# Varying an antibody Fv against a DUF655 protein

The target is a DUF655 domain-containing protein from Burkholderiales.

Target sequence (residues carry no prefix): MFCHTALALDINQANEAELDSIKGMGPALSAKVLKARSLGAFKDWSDLMQRVSGIRQNKAQQLSEQGLTVNGQTFATKP

Starting Fv (heavy chain H: and light chain L:, each numbered sequentially): VH: QVQLVQSGAEVKKPGSSVKVSCKASGGSFSTHYTHWVRQAPGQGLEWMGEIGPILGTTDYNQRFKGRVTITADESTSTAYMELSSLRSEDTAVYYCARAFQEGLPLWFDIWGQGTLVTVSS VL: DIVMTQTPLSLSVTPGQPASISCRSSQSLQYEANKSALHWYLQKPGQSPQLLIYEVSNRASGVPDRFSGSGSGTDFTLKISRVEAEDVGVYYCMQFFDDPLTFGQGTKLEIK

Co-folded model of the target and the binder:
Amino acid sequence: MFCHTALALDINQANEAELDSIKGMGPALSAKVLKARSLGAFKDWSDLMQRVSGIRQNKAQQLSEQGLTVNGQTFATKP
Amino acid sequence: QVQLVQSGAEVKKPGSSVKVSCKASGGSFSTHYTHWVRQAPGQGLEWMGEIGPILGTTDYNQRFKGRVTITADESTSTAYMELSSLRSEDTAVYYCARAFQEGLPLWFDIWGQGTLVTVSS
Amino acid sequence: DIVMTQTPLSLSVTPGQPASISCRSSQSLQYEANKSALHWYLQKPGQSPQLLIYEVSNRASGVPDRFSGSGSGTDFTLKISRVEAEDVGVYYCMQFFDDPLTFGQGTKLEIK
């Protein structure tokens, strides 16, 4: 069985408990994510950040570094 | 083409609340974030919070600690900012600004004319 | 909070001469190799702020090419190649990298 963390956690597939387990993704932010996702899957990180208030570039970097993906993609190239 | 028109100046007593409106015209209200920024007399700019399109999700500057409530009415293309428990230090010009939703990072491309709120005893 | 520090805080310039305004952030605003979440606004006397430069170096619509922006990481510069009377006002840098969104203290530009 492949480790769940080895496949990365995708924003479009994650349940509430999985989102809440990510450092920097508290219940208030995960609620916004799930509400926005119910109106349509996120296309990419730009779409996620525009539709969910409170996810700026710094937060997106932090979440991606913990394995969060949007349609299998990580946020932006690190310097 | 797009304009943000704010409600008129207000004079308030300490401890009361003020609600400032921001009506968007000539553009799509439902595709842009509305932000609120204030400027005390002779001072710089201070971000207060934002409201997103469609779902109306909000994000606030924590220094206001729940004294700020931002709402929107899509049917009238109008955003509102309410500041409660007013203090004399809340005397400022309050601006609404539109954040363009396409492309990152976002920036404020259109600003309202400003609303002077004076808090005095 | 990301602290944005502008220098100088005021500037008096003879018409036709260049001006340069520095903005420094307390942490990097870089989110991609060539992209930083840094914008410039001009507030003319008695007016609302208006967008001047977005994402470090891109001029907003209607902004003359005598305005240019540069920089990366934590250090950013706004330049006016030849100052004109209509350029008077207060210039603000702003970061859109992390909450809360923050502005520099402003740089007042005046004509000598």

Every structure and binding effect described here is predicted by computation, not measured.

## Candidate 1: H:P105A

With H:P105A in CDR-H3, the Fv is predicted to bind much more tightly. Proline and alanine both only graze Q57, but the neighboring H:L104 gains a backbone hydrogen bond to Q57 and trades M49 for F75. L:F96 shifts from R56 to Q57, and H:D59 loses its salt bridge to R56. Removing the rigid proline probably lets the loop settle better. This becomes the working design.

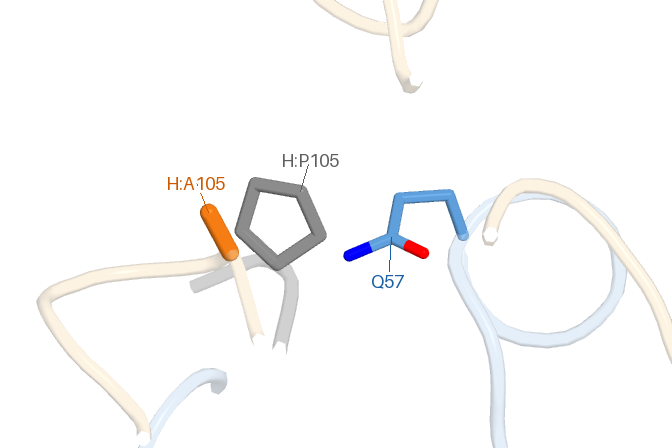
H:P105A beside Q57, with the old side chain gray, the new one orange and the target residue blue. The close-ups each come from a single predicted structure, whose polar contacts are dashed; the text follows the consensus of the predictions, so the two can differ.

## Candidate 2: H:Y33E

The CDR-H1 mutation H:Y33E is computed to be unfavorable. Tyrosine lies against Q50 and S53 and hydrogen-bonds to their backbone, whereas glutamate hardly reaches the target. Leaving this patch uncovered is the likely cost, and tyrosine stays.

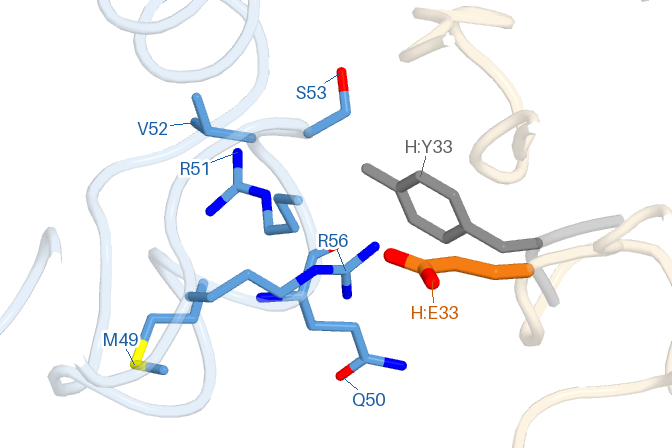
H:Y33E with target residues M49 through S53 and R56.

## Candidate 3: L:D99W

Computed binding goes down sharply with L:D99W in CDR-L3. Aspartate rests against R56 and forms a salt bridge with it. The mutant cannot be placed reliably on the target, so lost charge and excess bulk are only plausible explanations.

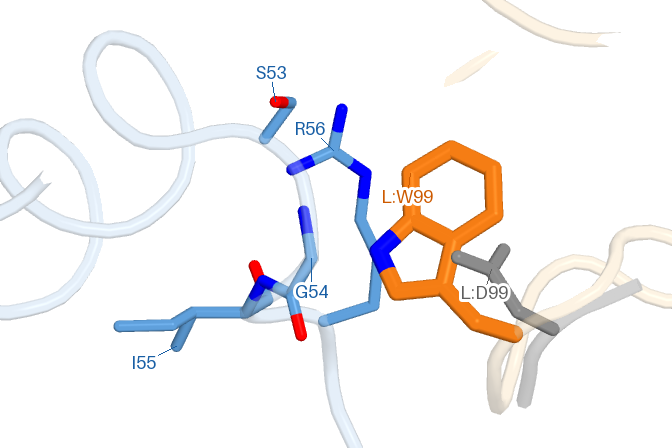
L:D99W with target residues S53 through R56.

## Candidate 4: L:S28K and L:F96M

Together, L:S28K and L:F96M leave predicted binding about the same. Position L:28 in CDR-L1 has no stable contact in either form. In CDR-L3, methionine only brushes R56 and Q57, where phenylalanine leaned on Q57, while the H:T31 backbone gains a hydrogen bond to Q50. Neither mutation is kept.

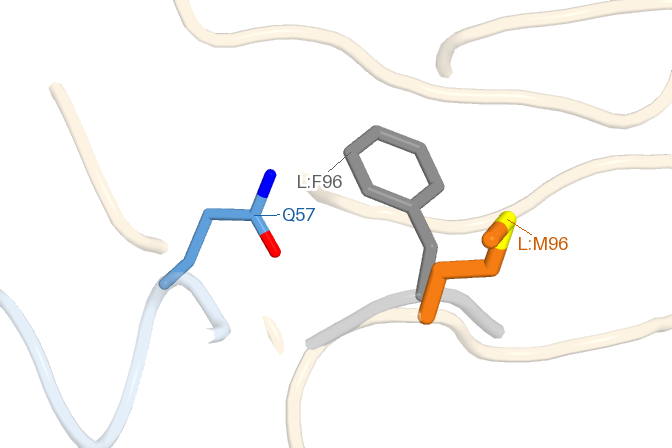
L:F96M beside target Q57.

## Candidate 5: L:A33D and L:D99Y

The pair L:A33D and L:D99Y is predicted to destabilize the complex greatly. In CDR-L1, L:A33D gives up faint contacts with T77 and P79. L:Y99 still touches R56 and hydrogen-bonds to the G54 backbone, but the salt bridge is gone, as is the contact between L:L101 and R56. Lost charge would fit candidate 3 too, although this pair's effects cannot be separated.

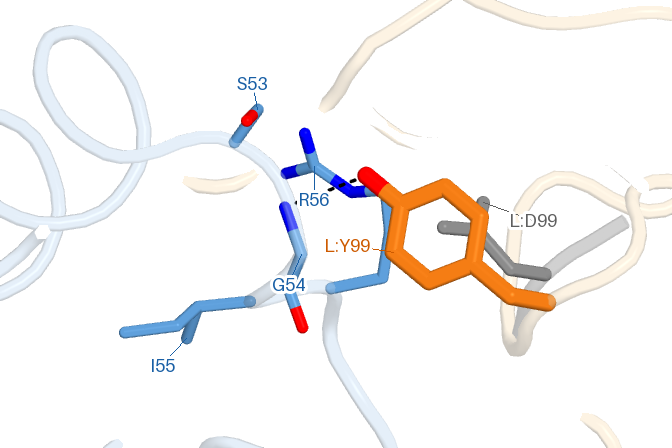
L:D99Y with target residues S53 through R56.

## Candidate 6: L:Y31E and L:E32Q

For L:Y31E with L:E32Q in CDR-L1, the predicted effect is strongly negative. Position L:31 leaves Q57 for Q61, and L:32 loosens its contact with A76. Q57 also loses its hydrogen bond with H:L104 and its contact with L:F96, suggesting that the pair disrupts the arrangement around this glutamine.

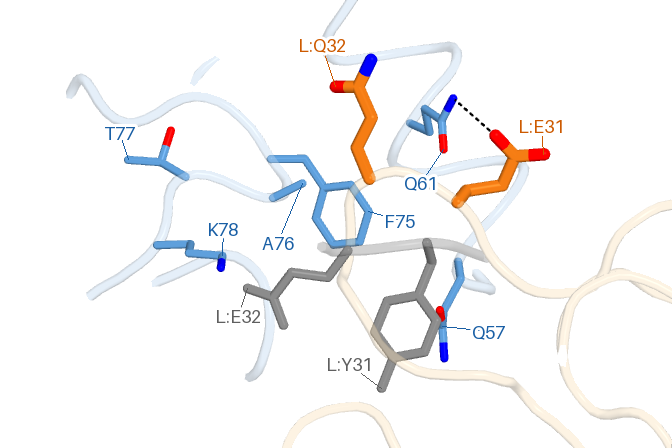
L:Y31E and L:E32Q with target Q57, Q61 and F75 through K78.

## Candidate 7: H:Y33F

H:Y33F is computed to be roughly neutral. Without the hydroxyl, the hydrogen bonds to the Q50 and S53 backbone disappear, and H:T57 also loses its bond to S53. The ring still sits against S53, now with R51. Set beside candidate 2, this suggests that the ring matters more than the hydroxyl. The working design is unchanged.

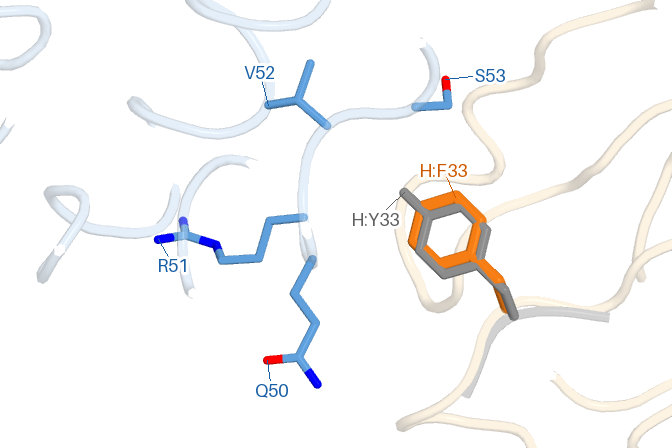
H:Y33F with target residues Q50 through S53.

## Candidate 8: L:Q30E

Computed binding holds steady with L:Q30E in CDR-L1. Glutamine rests on P79, while glutamate merely skims Q61 and forms no salt bridge. The P79 contact appears to contribute little, and the mutation is not adopted.

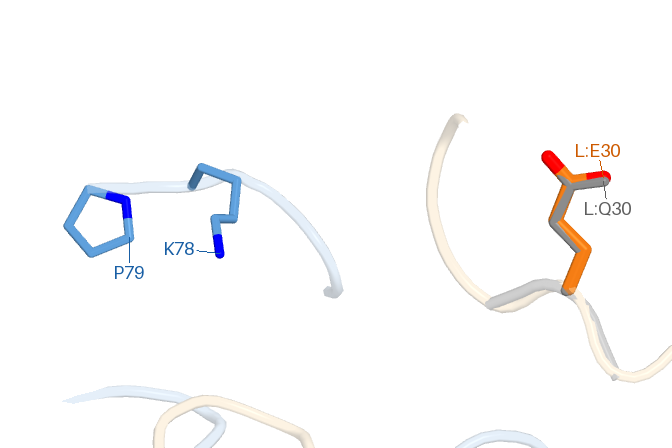
L:Q30E near target K78 and P79.

## Candidate 9: L:F97N

An Fv carrying L:F97N in CDR-L3 is predicted to bind more weakly. The main-chain hydrogen bonds with Q57 and N58 survive, but the ring's packing against Q57, N58 and Q61 does not. Asparagine gains a hydrogen bond to N58 as L:D98 loses its own, an exchange that apparently cannot replace the aromatic surface.

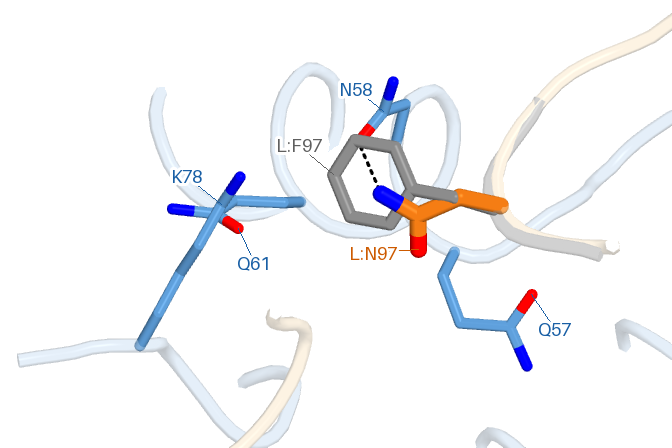
L:F97N with target Q57, N58, Q61 and K78.

## Candidate 10: L:D98S

L:D98S, next along CDR-L3, has no appreciable predicted effect. Serine stays against N58 but lacks aspartate's hydrogen bond to it, so both that bond and the charge seem dispensable. The working design retains aspartate.

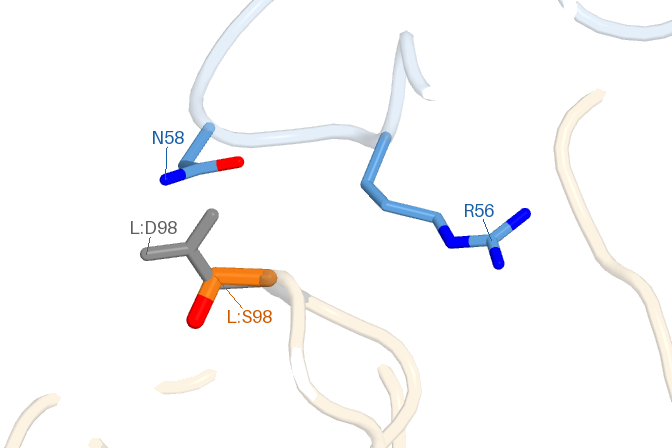
L:D98S near target R56 and N58.

## Candidate 11: H:L104M

H:L104M in CDR-H3 is predicted to leave the complex about as stable as before. Methionine keeps the S46 and F75 contacts and the backbone hydrogen bond to Q57, exchanging W45 for M49. This largely nonpolar patch seems to accept either hydrophobic side chain. Leucine remains.

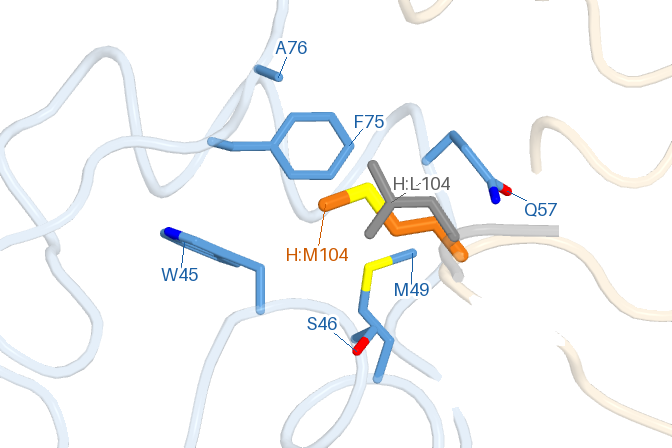
H:L104M with target W45, S46, M49, Q57 and F75.

## Candidate 12: L:Y31G

Computed binding goes down with L:Y31G. Glycine has no side chain to replace the ring against Q57, and, as in candidate 6, Q57 loses its H:L104 hydrogen bond and L:F96 contact. H:L104 makes new packing contacts with M49 and Q57, evidently without compensating. The tyrosine may help organize its neighbors.

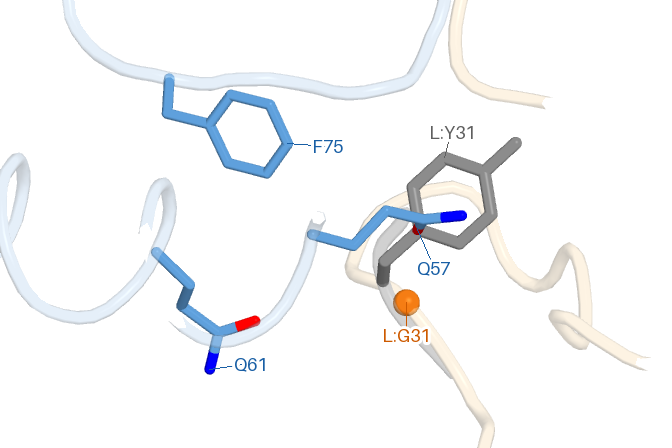
L:Y31G with target Q57, Q61 and F75.

## Candidate 13: L:A37S

The predicted effect of L:A37S in CDR-L1 is positive. Alanine makes no lasting contact, whereas serine hydrogen-bonds to Q57, probably supplying a polar partner with little added bulk. L:F96 moves from Q57 back to R56, and H:D59 recovers its salt bridge with R56. The mutation joins H:P105A in the working design.

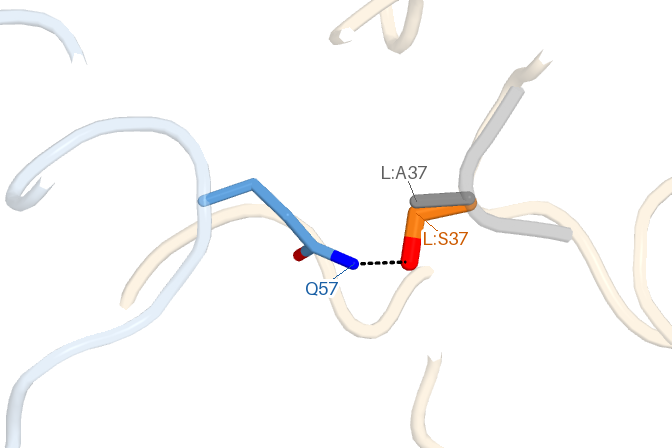
L:A37S beside target Q57.

## Candidate 14: H:Y33E

In the updated working design, H:Y33E is computed to be highly unfavorable. Glutamate now forms a salt bridge with R56, but H:D59 loses its own, and tyrosine's contacts with Q50 and S53 vanish. Because R56 already has acidic partners, another seems to displace one of them at the price of the ring.

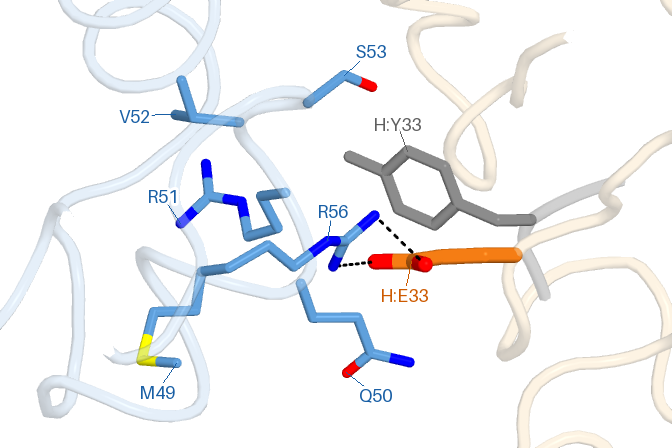
H:Y33E with target residues M49 through S53 and R56.

## Candidate 15: H:T58Q and L:Q30G

Combining H:T58Q with L:Q30G makes little difference to computed binding. Position H:58 in CDR-H2 hydrogen-bonds to K32 and S53 through its backbone, which glutamine does as well. Position L:30 is marginal to the interface before and after. Neither mutation is carried forward.

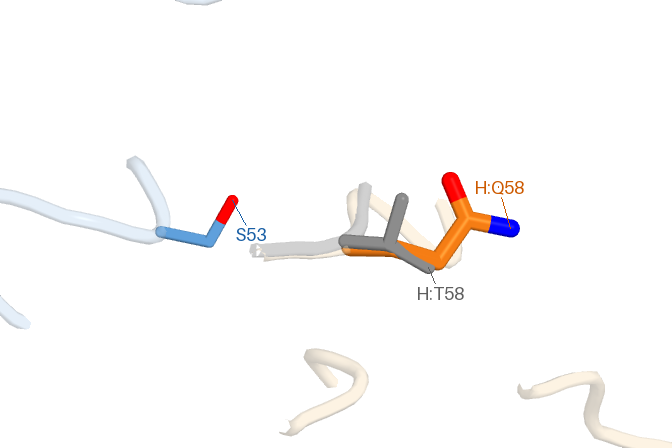
H:T58Q beside target S53.

## Candidate 16: H:E50W

H:E50W in CDR-H2 is predicted to destabilize the complex severely. Glutamate forms a salt bridge with R56, which a bulky, neutral indole cannot do. No reliable bound structure emerges, so this explanation is inferred from the original contact alone.

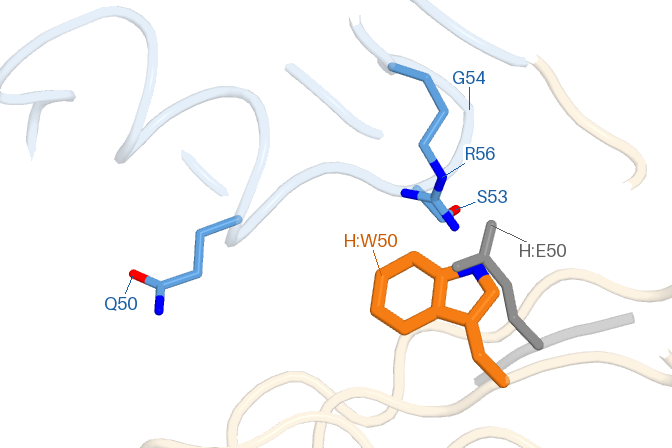
H:E50W with target Q50, S53, G54 and R56.

## Candidate 17: H:L55I and L:Y31G

With H:L55I and L:Y31G, the Fv is predicted to bind far more weakly. In CDR-H2, isoleucine covers the same helical residues as leucine: K35, A36 and L39. Glycine again gives up the packing against Q57, and H:D59 switches its salt bridge from R56 to K32. Candidate 12 implicates the glycine, but the larger loss could also reflect isoleucine or the changed background.

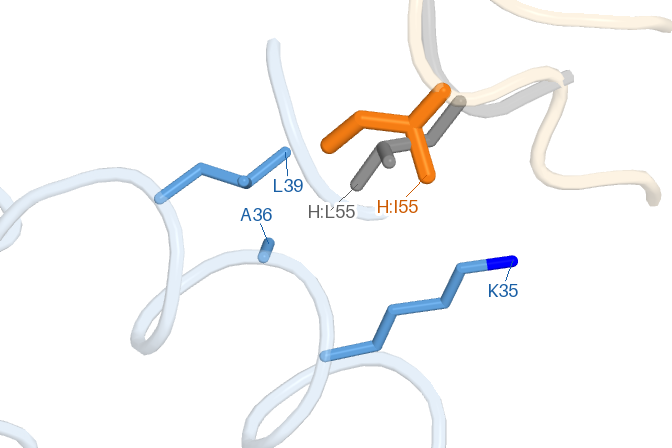
H:L55I with target K35, A36 and L39.

## Candidate 18: H:Y33F and H:L106F

Computed binding goes up when H:Y33F is paired with H:L106F. H:F33 keeps a ring against Q50 and S53, while H:F106 in CDR-H3 settles on M49, which leucine scarcely reached. H:E50, H:T57 and H:D59 also gain contacts with S53. Since H:Y33F alone is neutral in candidate 7, fuller hydrophobic contact with M49 is a plausible cause, though H:L106F is not tested alone. Both mutations enter the working design.

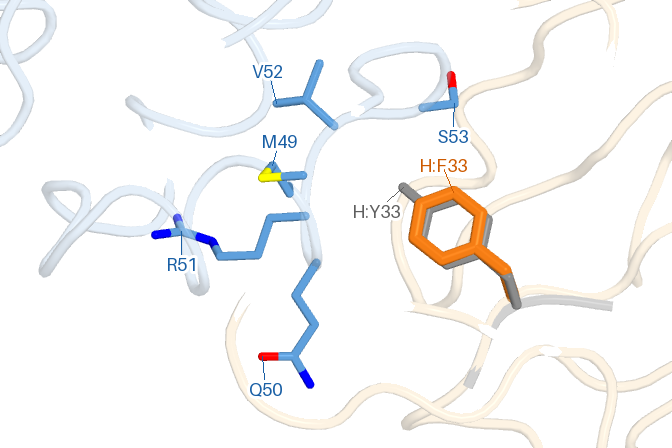
H:Y33F with target residues M49 through S53.

## The final design

Candidate 18 is the best of the series. It carries H:Y33F, H:P105A, H:L106F and L:A37S, has a confidently modelled interface, and is predicted to bind much more tightly than the starting Fv.

Final sequence: VH: QVQLVQSGAEVKKPGSSVKVSCKASGGSFSTHFTHWVRQAPGQGLEWMGEIGPILGTTDYNQRFKGRVTITADESTSTAYMELSSLRSEDTAVYYCARAFQEGLAFWFDIWGQGTLVTVSS VL: DIVMTQTPLSLSVTPGQPASISCRSSQSLQYEANKSSLHWYLQKPGQSPQLLIYEVSNRASGVPDRFSGSGSGTDFTLKISRVEAEDVGVYYCMQFFDDPLTFGQGTKLEIK

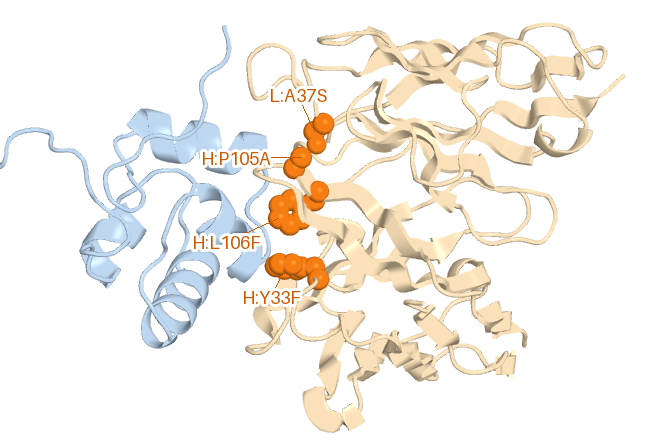
The whole final complex, with the target pale blue, the binder pale orange and side chains that differ from the start as orange spheres.

## What this target wants from a binder

The predictions favor an interface centered on R56 and Q57. R56 is best served by acidic side chains at H:50 and L:99, supported by H:D59. Around Q57, they favor aromatic rings at L:31 and L:97, a small hydrogen-bonding serine at L:37, and alanine over proline at H:105, next to the H:L104 backbone bond.

Beyond this center, the preferred design has an aromatic ring at H:33 over Q50 and S53, leucine or methionine at H:104 against S46 and F75, and H:L55 on the helix bearing K35, A36 and L39. Phenylalanine at H:106, against M49, is favored at least alongside H:F33. Positions L:30, L:98 and H:58 tolerate the substitutions tried.

The predictions argue against replacing the acids at H:50 or L:99 with large aromatics, exchanging the rings at L:31 or L:97 for small or polar residues, and sacrificing the H:33 ring to offer R56 another acid.